Changing a minibinder against a Mesorhizobium DUF6950 protein

The target is a DUF6950 family protein from an unclassified Mesorhizobium, possibly a single domain of it: MKAAPDLLDEYLSCEQTTAFSWSESDCILFMAGWVKRVNGVDFGAPWRGLYRSKDESKALLESLGGLVPLIVECLGPPRMGSRPVRGDVGVLQSDDWTFCMIFDGDFWAMRDHPIGVRTLRIGVDCVWSVGVSR

The starting binder: QSYREKLEELIKEQGMSKKELIEFIKRKLKIKDGDEPFVIRPYGGSEDDELTIPDFDNVDFDKLSDKQYKNLYQLYKFLLYFQ

Predicted complex (target, then binder):
Amino acid sequence: MKAAPDLLDEYLSCEQTTAFSWSESDCILFMAGWVKRVNGVDFGAPWRGLYRSKDESKALLESLGGLVPLIVECLGPPRMGSRPVRGDVGVLQSDDWTFCMIFDGDFWAMRDHPIGVRTLRIGVDCVWSVGVSR
Amino acid sequence: QSYREKLEELIKEQGMSKKELIEFIKRKLKIKDGDEPFVIRPYGGSEDDELTIPDFDNVDFDKLSDKQYKNLYQLYKFLLYFQ
């Protein structure tokens, strides 16, 4: 039988009904929202609400020193050499975009477009623990 | 319009073949030959809803279900949006 929903189940269920929206509910802020939910710190705060497109997001992130450094400032260095665990966050750095994801224990979940959450079993470049689970 | 037809129209609009579509996905998501199969499962879905891309040369598009076409179409649109 399934266990009772935990904090991540609640977060992902809510996000499944959330539309993609630049600067409010996009790929980066999906992950940032989970980190904020768990430990109260919003690494997305410096740019939340300040852009309207992919290009504006990229330009703003570059002006802030890049996405990965902002995550490191919030969560410390990425974890090396161990498998992800439920609640970890991760990034996959592609040519055109950095995909930001939350590990559900089996799949990586990410913000989908135009709405909801997509899950993939896939490798990622960097993984972080988010802290104390509830 | 079926998701097969939607996907075929989108591939044509992009000037790709089905082979090139698989290569595009593998490139954008950094999927390497020999890795564990890439799997897409809709959030809240089951194994029956999954799409697996084990080997690009082994994808039989004629045997994909409509749900698998939906997953592929939505992934392709997603990746194109962020291109």

All structures and outcomes here are computed predictions, and none has been tested by experiment.

The first step changed the binder with V39E and F82A, and the result was predicted to bind more weakly. In the binder's strand, E39 kept the backbone hydrogen bond to the target's R121 and added a salt bridge to it, but lost valine's contact with the target's F107. In the third helix, F82 had nestled among the target's F20, W22, C27 and W97, with a backbone hydrogen bond to K54. Alanine reached only W97. The lost nonpolar contact probably outweighed the new charge pairing, and the starting design remained the template.

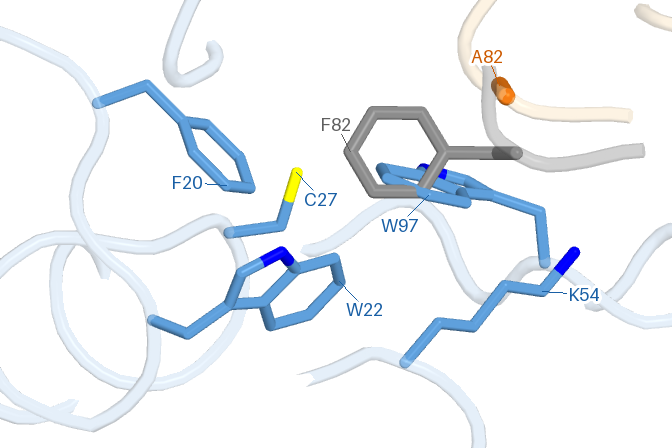
Binder change F82A, with the old side chain in gray, the new one in orange and target residues F20, W22, C27, K54 and W97 in blue. Dashes in these pictures mark polar contacts in a single prediction; the text follows the consensus of the predictions, so the two can differ.

With K30F and L75M, the modelled interface deteriorated sharply. The binder's loop residue K30 had lain against the target's L92, hydrogen bonded to the backbone of Q93 and formed a salt bridge with D125. Phenylalanine touched the target's L92, Q93 and S94 but could make neither polar interaction, and the binder's K28 lost its backbone hydrogen bond to S94. Closer contact between M75, in the third helix, and the target's R118 apparently did not compensate.

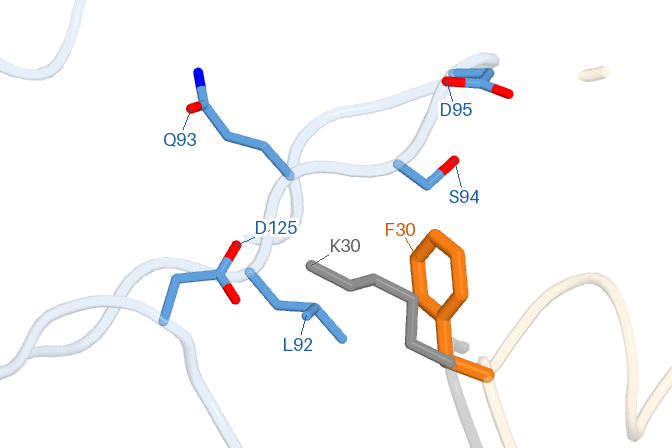
K30F beside target residues L92, Q93, S94, D95 and D125.

Next came Q74F and F82L, and predicted affinity was higher. Position 74, in the third helix, only grazed the target's R118 before and after. L82 gave up the target's F20 and C27, kept W22, W97 and the bond to K54, and picked up F99, while the binder's F78 moved from F99 to F20. The two hydrophobic side chains may have shared this aromatic pocket more comfortably, though the gain could not be assigned to either change. Both were carried into the template.

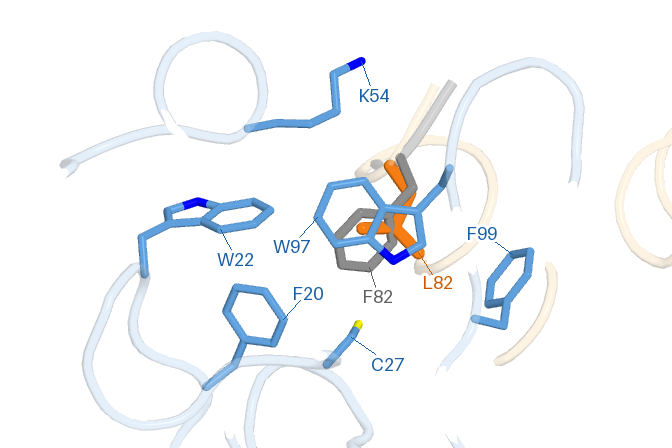
F82L among target residues F20, W22, C27, K54, W97 and F99.

F74Y with L82K was predicted to be strongly deleterious. Y74 found a contact with the target's P114. K82 lay along the target's C27, W97 and F99 and kept the backbone bond to K54, but lost W22. Placing a charged amine among largely nonpolar side chains was the likely cost. The binder's F78 also switched back from F20 to F99, and its K28 lost a salt bridge to the target's D96.

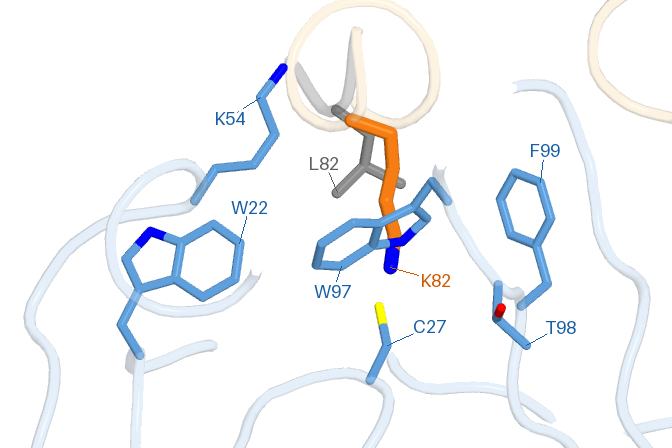
L82K with the target's W22, C27, K54, W97, T98 and F99.

The pairing of R27K and L82F left predicted affinity about the same, so the template stayed. In the second helix, R27 had formed a salt bridge with the target's D95, whereas lysine merely brushed S94 and D95. F82 recovered its original neighbors on the target, F20, W22, C27 and W97, without the bond to K54. Unless the two changes offset each other, the pocket accepted phenylalanine about as well as leucine.

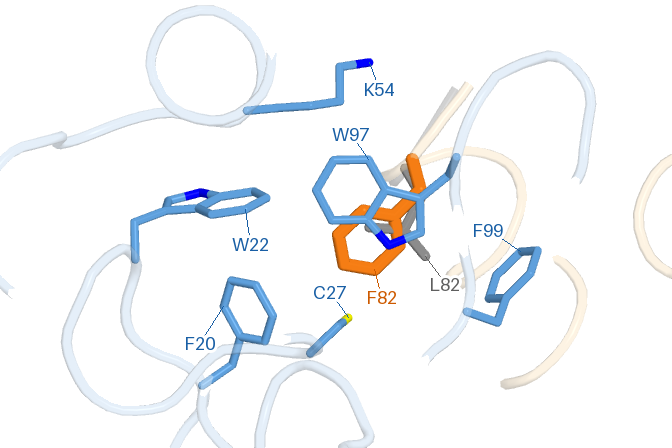
L82F surrounded by target residues F20, W22, C27, K54, W97 and F99.

A design carrying F38I and L75Y was inferior by the score. The binder's strand residue F38 had covered the target's L120 and I122, and the smaller isoleucine reached only I122. The binder's I40 shifted from L120 to R118, and its L29 moved into contact with L120. Y75 leaned on the target's R118, as methionine had. The reshuffling suggested that the phenyl ring covered this hydrophobic patch better, although the tyrosine may also have contributed to the loss.

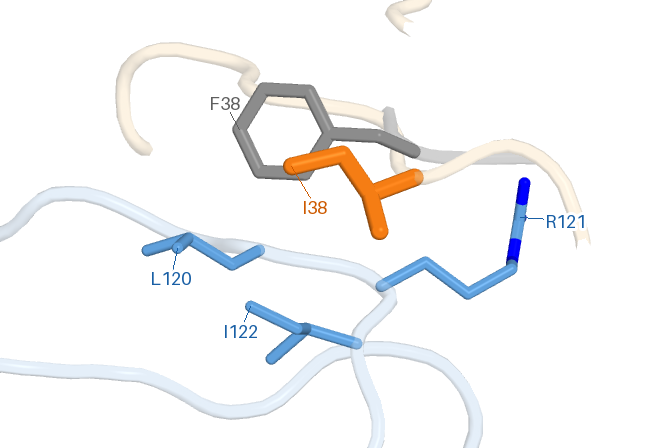
F38I next to the target's L120, R121 and I122.

After N71Y and F78M, both in the third helix, the binder was predicted to bind far more weakly. Position 71 had only a glancing contact with the target's R118 either way. F78, however, had been seated against the target's F20, M110, R111, D112 and H113, and methionine retained just M110 and H113. A slim, flexible side chain probably could not fill the space that the broad ring had occupied.

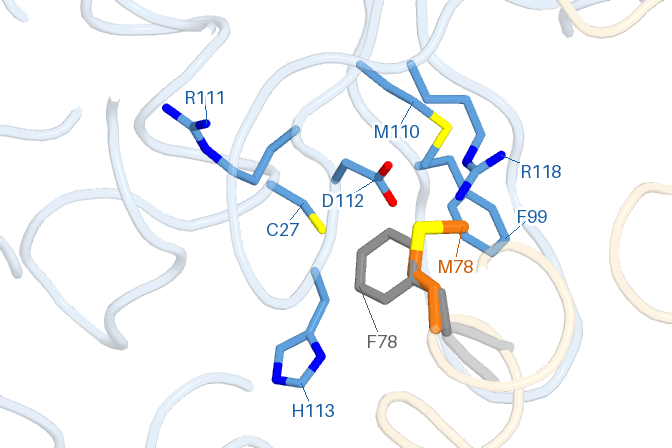
F78M with target residues including F99, M110, R111, D112 and H113.

The following step combined K30E and F78H, and predicted affinity fell steeply. Glutamate lost K30's bonds to the target's Q93 and D125 and brought a negative charge close to the target's D95. H78 kept a ring at its position, but a smaller, more polar one that touched only the target's D112 and H113. Charge repulsion and poorer hydrophobic packing were both plausible causes.

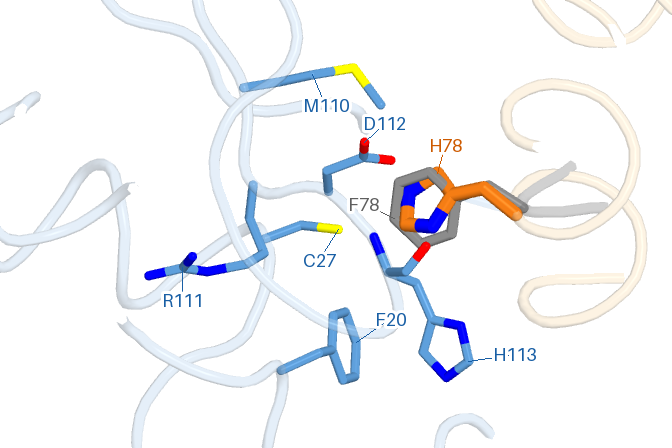
F78H near the target's F20, C27, M110, R111, D112 and H113.

When R41K and F74A were introduced, the modelled interface improved. In the strand, K41 did what arginine had done, resting against the target's F107 and hydrogen bonding through its backbone to T119. A74, like the phenylalanine before it, hardly met the target's R118. The differences lay elsewhere, as the binder's I31 gained contact with the target's I122 and its I40 with R118. The binder may have settled a little closer, but the contacts at the changed positions did not explain the gain. This design became the template.

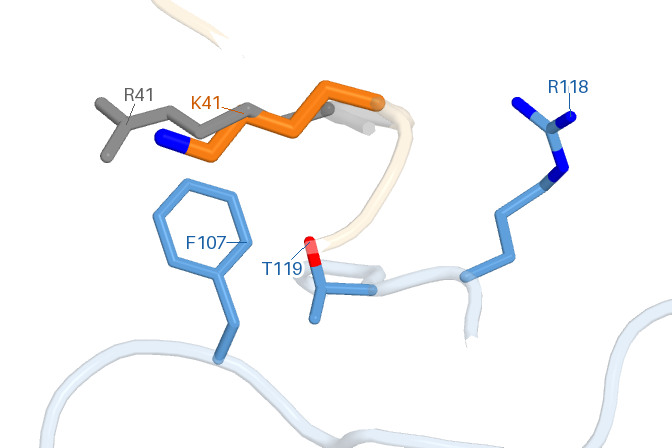
R41K alongside target residues F107, R118 and T119.

V39I and I40V, neighbors in the strand, were predicted to be neutral and were not kept. I39 preserved the contacts with the target's F107 and R121, including the backbone hydrogen bond, and V40 still met R118 and L120. Valine and isoleucine are both branched, nonpolar residues that suit strands, and they seemed interchangeable here.

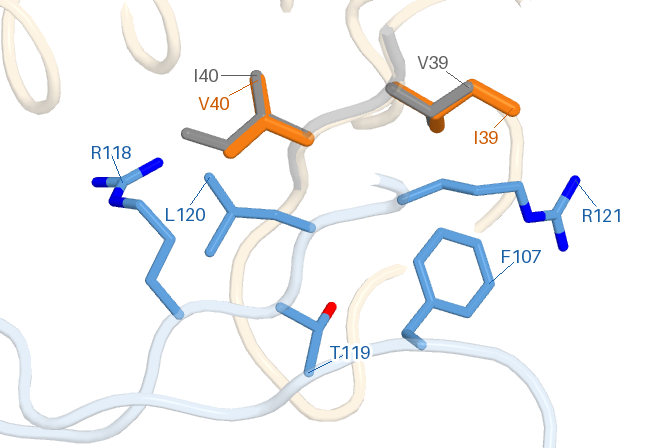
V39I and I40V facing the target's F107, R118, T119, L120 and R121.

The design with F38W and Y81Q was far inferior by the score. Despite its size, W38 lost the target's L120 and only skimmed I122, suggesting a poor fit. In the third helix, Y81 had sat against the target's F20, W22 and H113 and hydrogen bonded to W22. Glutamine dealt only with H113, through a contact and a new hydrogen bond. The binder's F78 also lost the target's F20 and R111, so both hydrophobic patches appeared to have loosened.

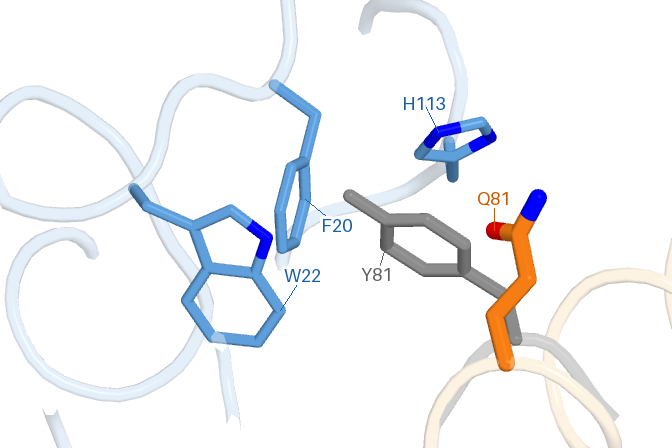
Y81Q with target residues F20, W22 and H113.

Predicted affinity was lower with E50L and Y81W. In a binder loop, L50 made firmer contact with the target's F107 than glutamate had. W81 kept tyrosine's neighbors, the target's F20, W22 and H113, but not the hydrogen bond to W22. The binder's F78 again lost F20 and R111, and its I31 lost I122. An aromatic ring alone therefore seemed insufficient at position 81, where tyrosine's hydroxyl and shape may both have mattered.

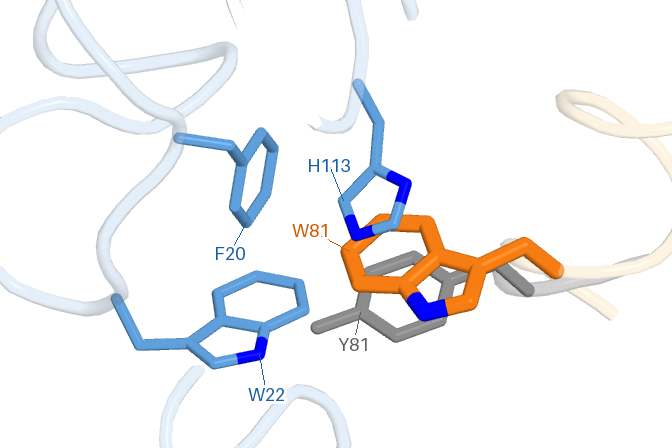
Y81W against the target's F20, W22 and H113.

Two changes in the second helix, R27L and L29E, were predicted to be highly deleterious. R27's salt bridge with the target's D95 disappeared, as did L29's contacts with the target's F99 and I122, and neither new residue held on to the target. The binder's K28 and K30 also lost their hydrogen bonds to S94 and Q93. Since R27K had been tolerated without that salt bridge, a glutamate facing nonpolar residues was the likelier culprit.

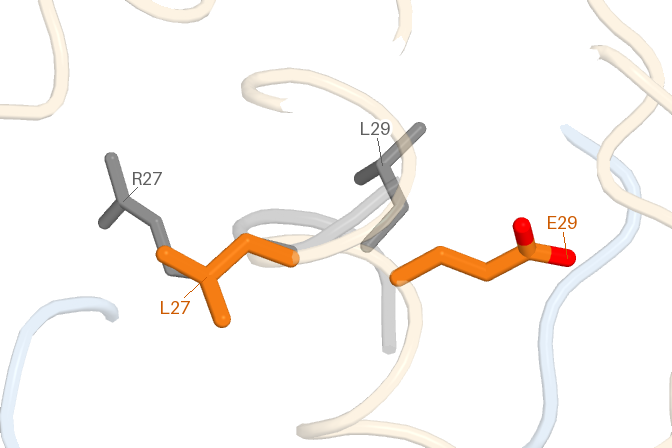
L29E and R27L, with the old binder laid onto the new pose and no target residue close enough to draw.

K41R together with E50D gave a binder expected to bind more weakly. R41 made the same contacts as lysine with the target's F107 and T119, while the shorter D50 lost a faint touch on F107. The binder's I31 parted from the target's I122 and its Y43 from T119, though L75 gained R118. This was consistent with a preference for lysine at position 41, but the accompanying aspartate left the question open.

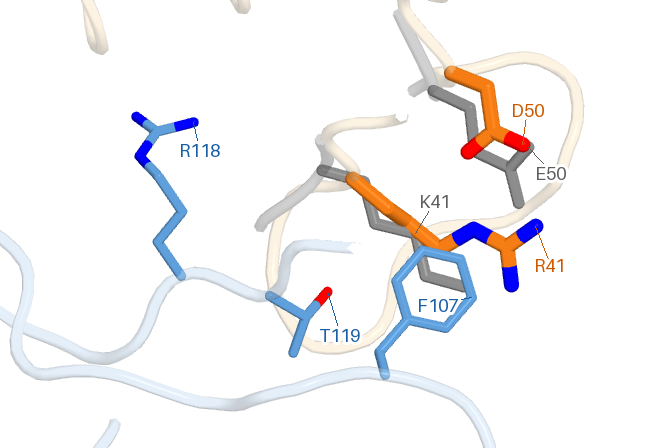
K41R and E50D near target residues F107, R118 and T119.

L21Q in the second helix and Y76F in the third made no appreciable difference to predicted affinity, and the template was retained. Neither position had a lasting contact with the target before or after, which probably explained the tolerance. The binder's F78 simply traded the target's R111 for C27.

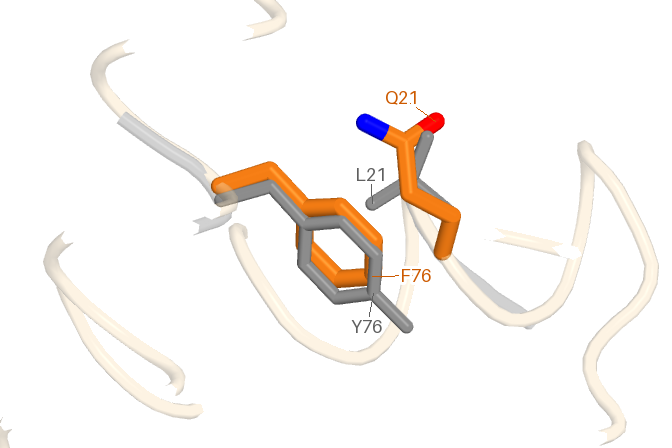
L21Q and Y76F, with no target residue near enough to be shown.

Changing two loop residues, I31W and Y43A, made the modelled interface deteriorate badly. W31 lost isoleucine's contact with the target's I122, and the binder's L29 came away from I122 too. Y43, just past the strand, had spanned the target's L12, Q16, V117 and T119 and formed a backbone hydrogen bond with V117. Alanine lost that bond and scarcely reached Q16 and V117. Either loss could have been costly, with the tyrosine's the more extensive.

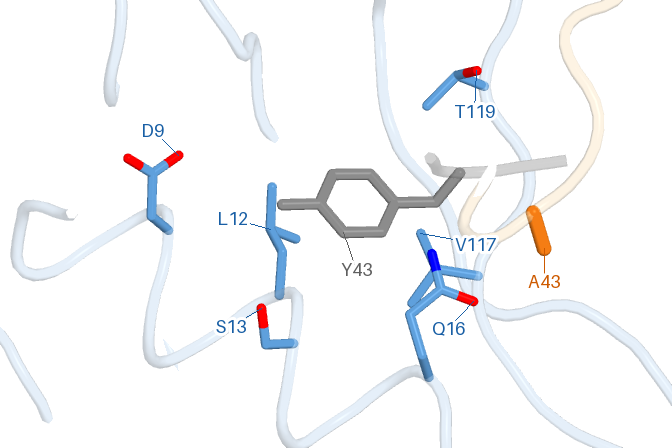
Y43A beside the target's D9, L12, S13, Q16, V117 and T119.

With K41N and N71M, the binder was predicted to bind much more weakly. N41 kept the backbone hydrogen bonds to the target's T119 but no longer reached F107, which the long side chains of lysine and arginine had both covered. In this template N71 had hydrogen bonded to the target's R118, something methionine did not do. The binder's L29 and I31 also lost the target's I122, and its F78 lost F20, suggesting a looser fit overall.

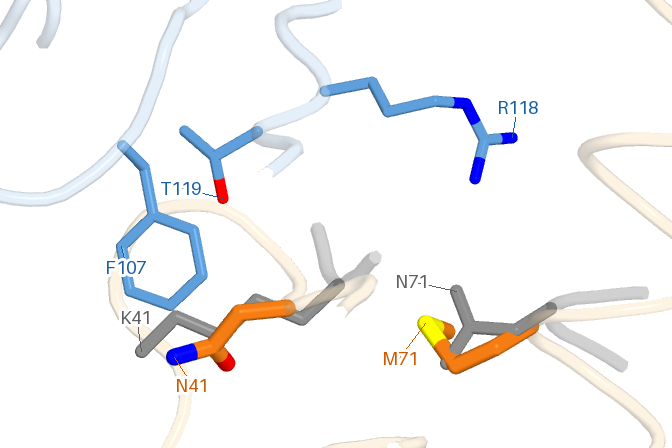
K41N and N71M with target residues F107, R118 and T119.

The best design was thus the template made by R41K and F74A. It differed from the start by R41K, Q74A and F82L, was predicted to bind more tightly, and had a confidently modelled interface.

Its sequence: QSYREKLEELIKEQGMSKKELIEFIKRKLKIKDGDEPFVIKPYGGSEDDELTIPDFDNVDFDKLSDKQYKNLYALYKFLLYLQ

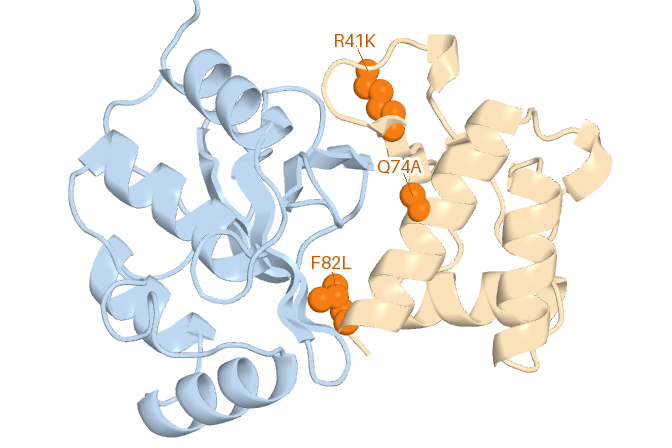
The final complex, with the target in pale blue, the binder in pale orange and side chains that differ from the start as orange spheres.

Because changes came in pairs, preferences at single positions remain inferences. The predictions favored a binder strand paired by backbone hydrogen bonds with the target's V117, T119 and R121. Along it they favored phenylalanine at 38, valine or isoleucine at 39 and 40, a long side chain such as lysine at 41 to cover the target's F107, and the adjoining Y43. Nearby, the binder's L29 and I31 supplied nonpolar contact with the target's I122, and K30 supplied a positive charge for the target's D125.

At the target's aromatic pocket around F20, W22, W97, F99 and H113, the predictions favored a helix bearing F78, Y81 and leucine or phenylalanine at 82, with L79 against F99. Position 74 needed no bulk, and 21 and 76 tolerated the changes tried. The predictions argued against charges at 29 or 82, loss of the lysine at 30, shrinking the side chains at 38, 41, 43 or 78, alanine at 82, and tryptophan at 31, 38 or 81.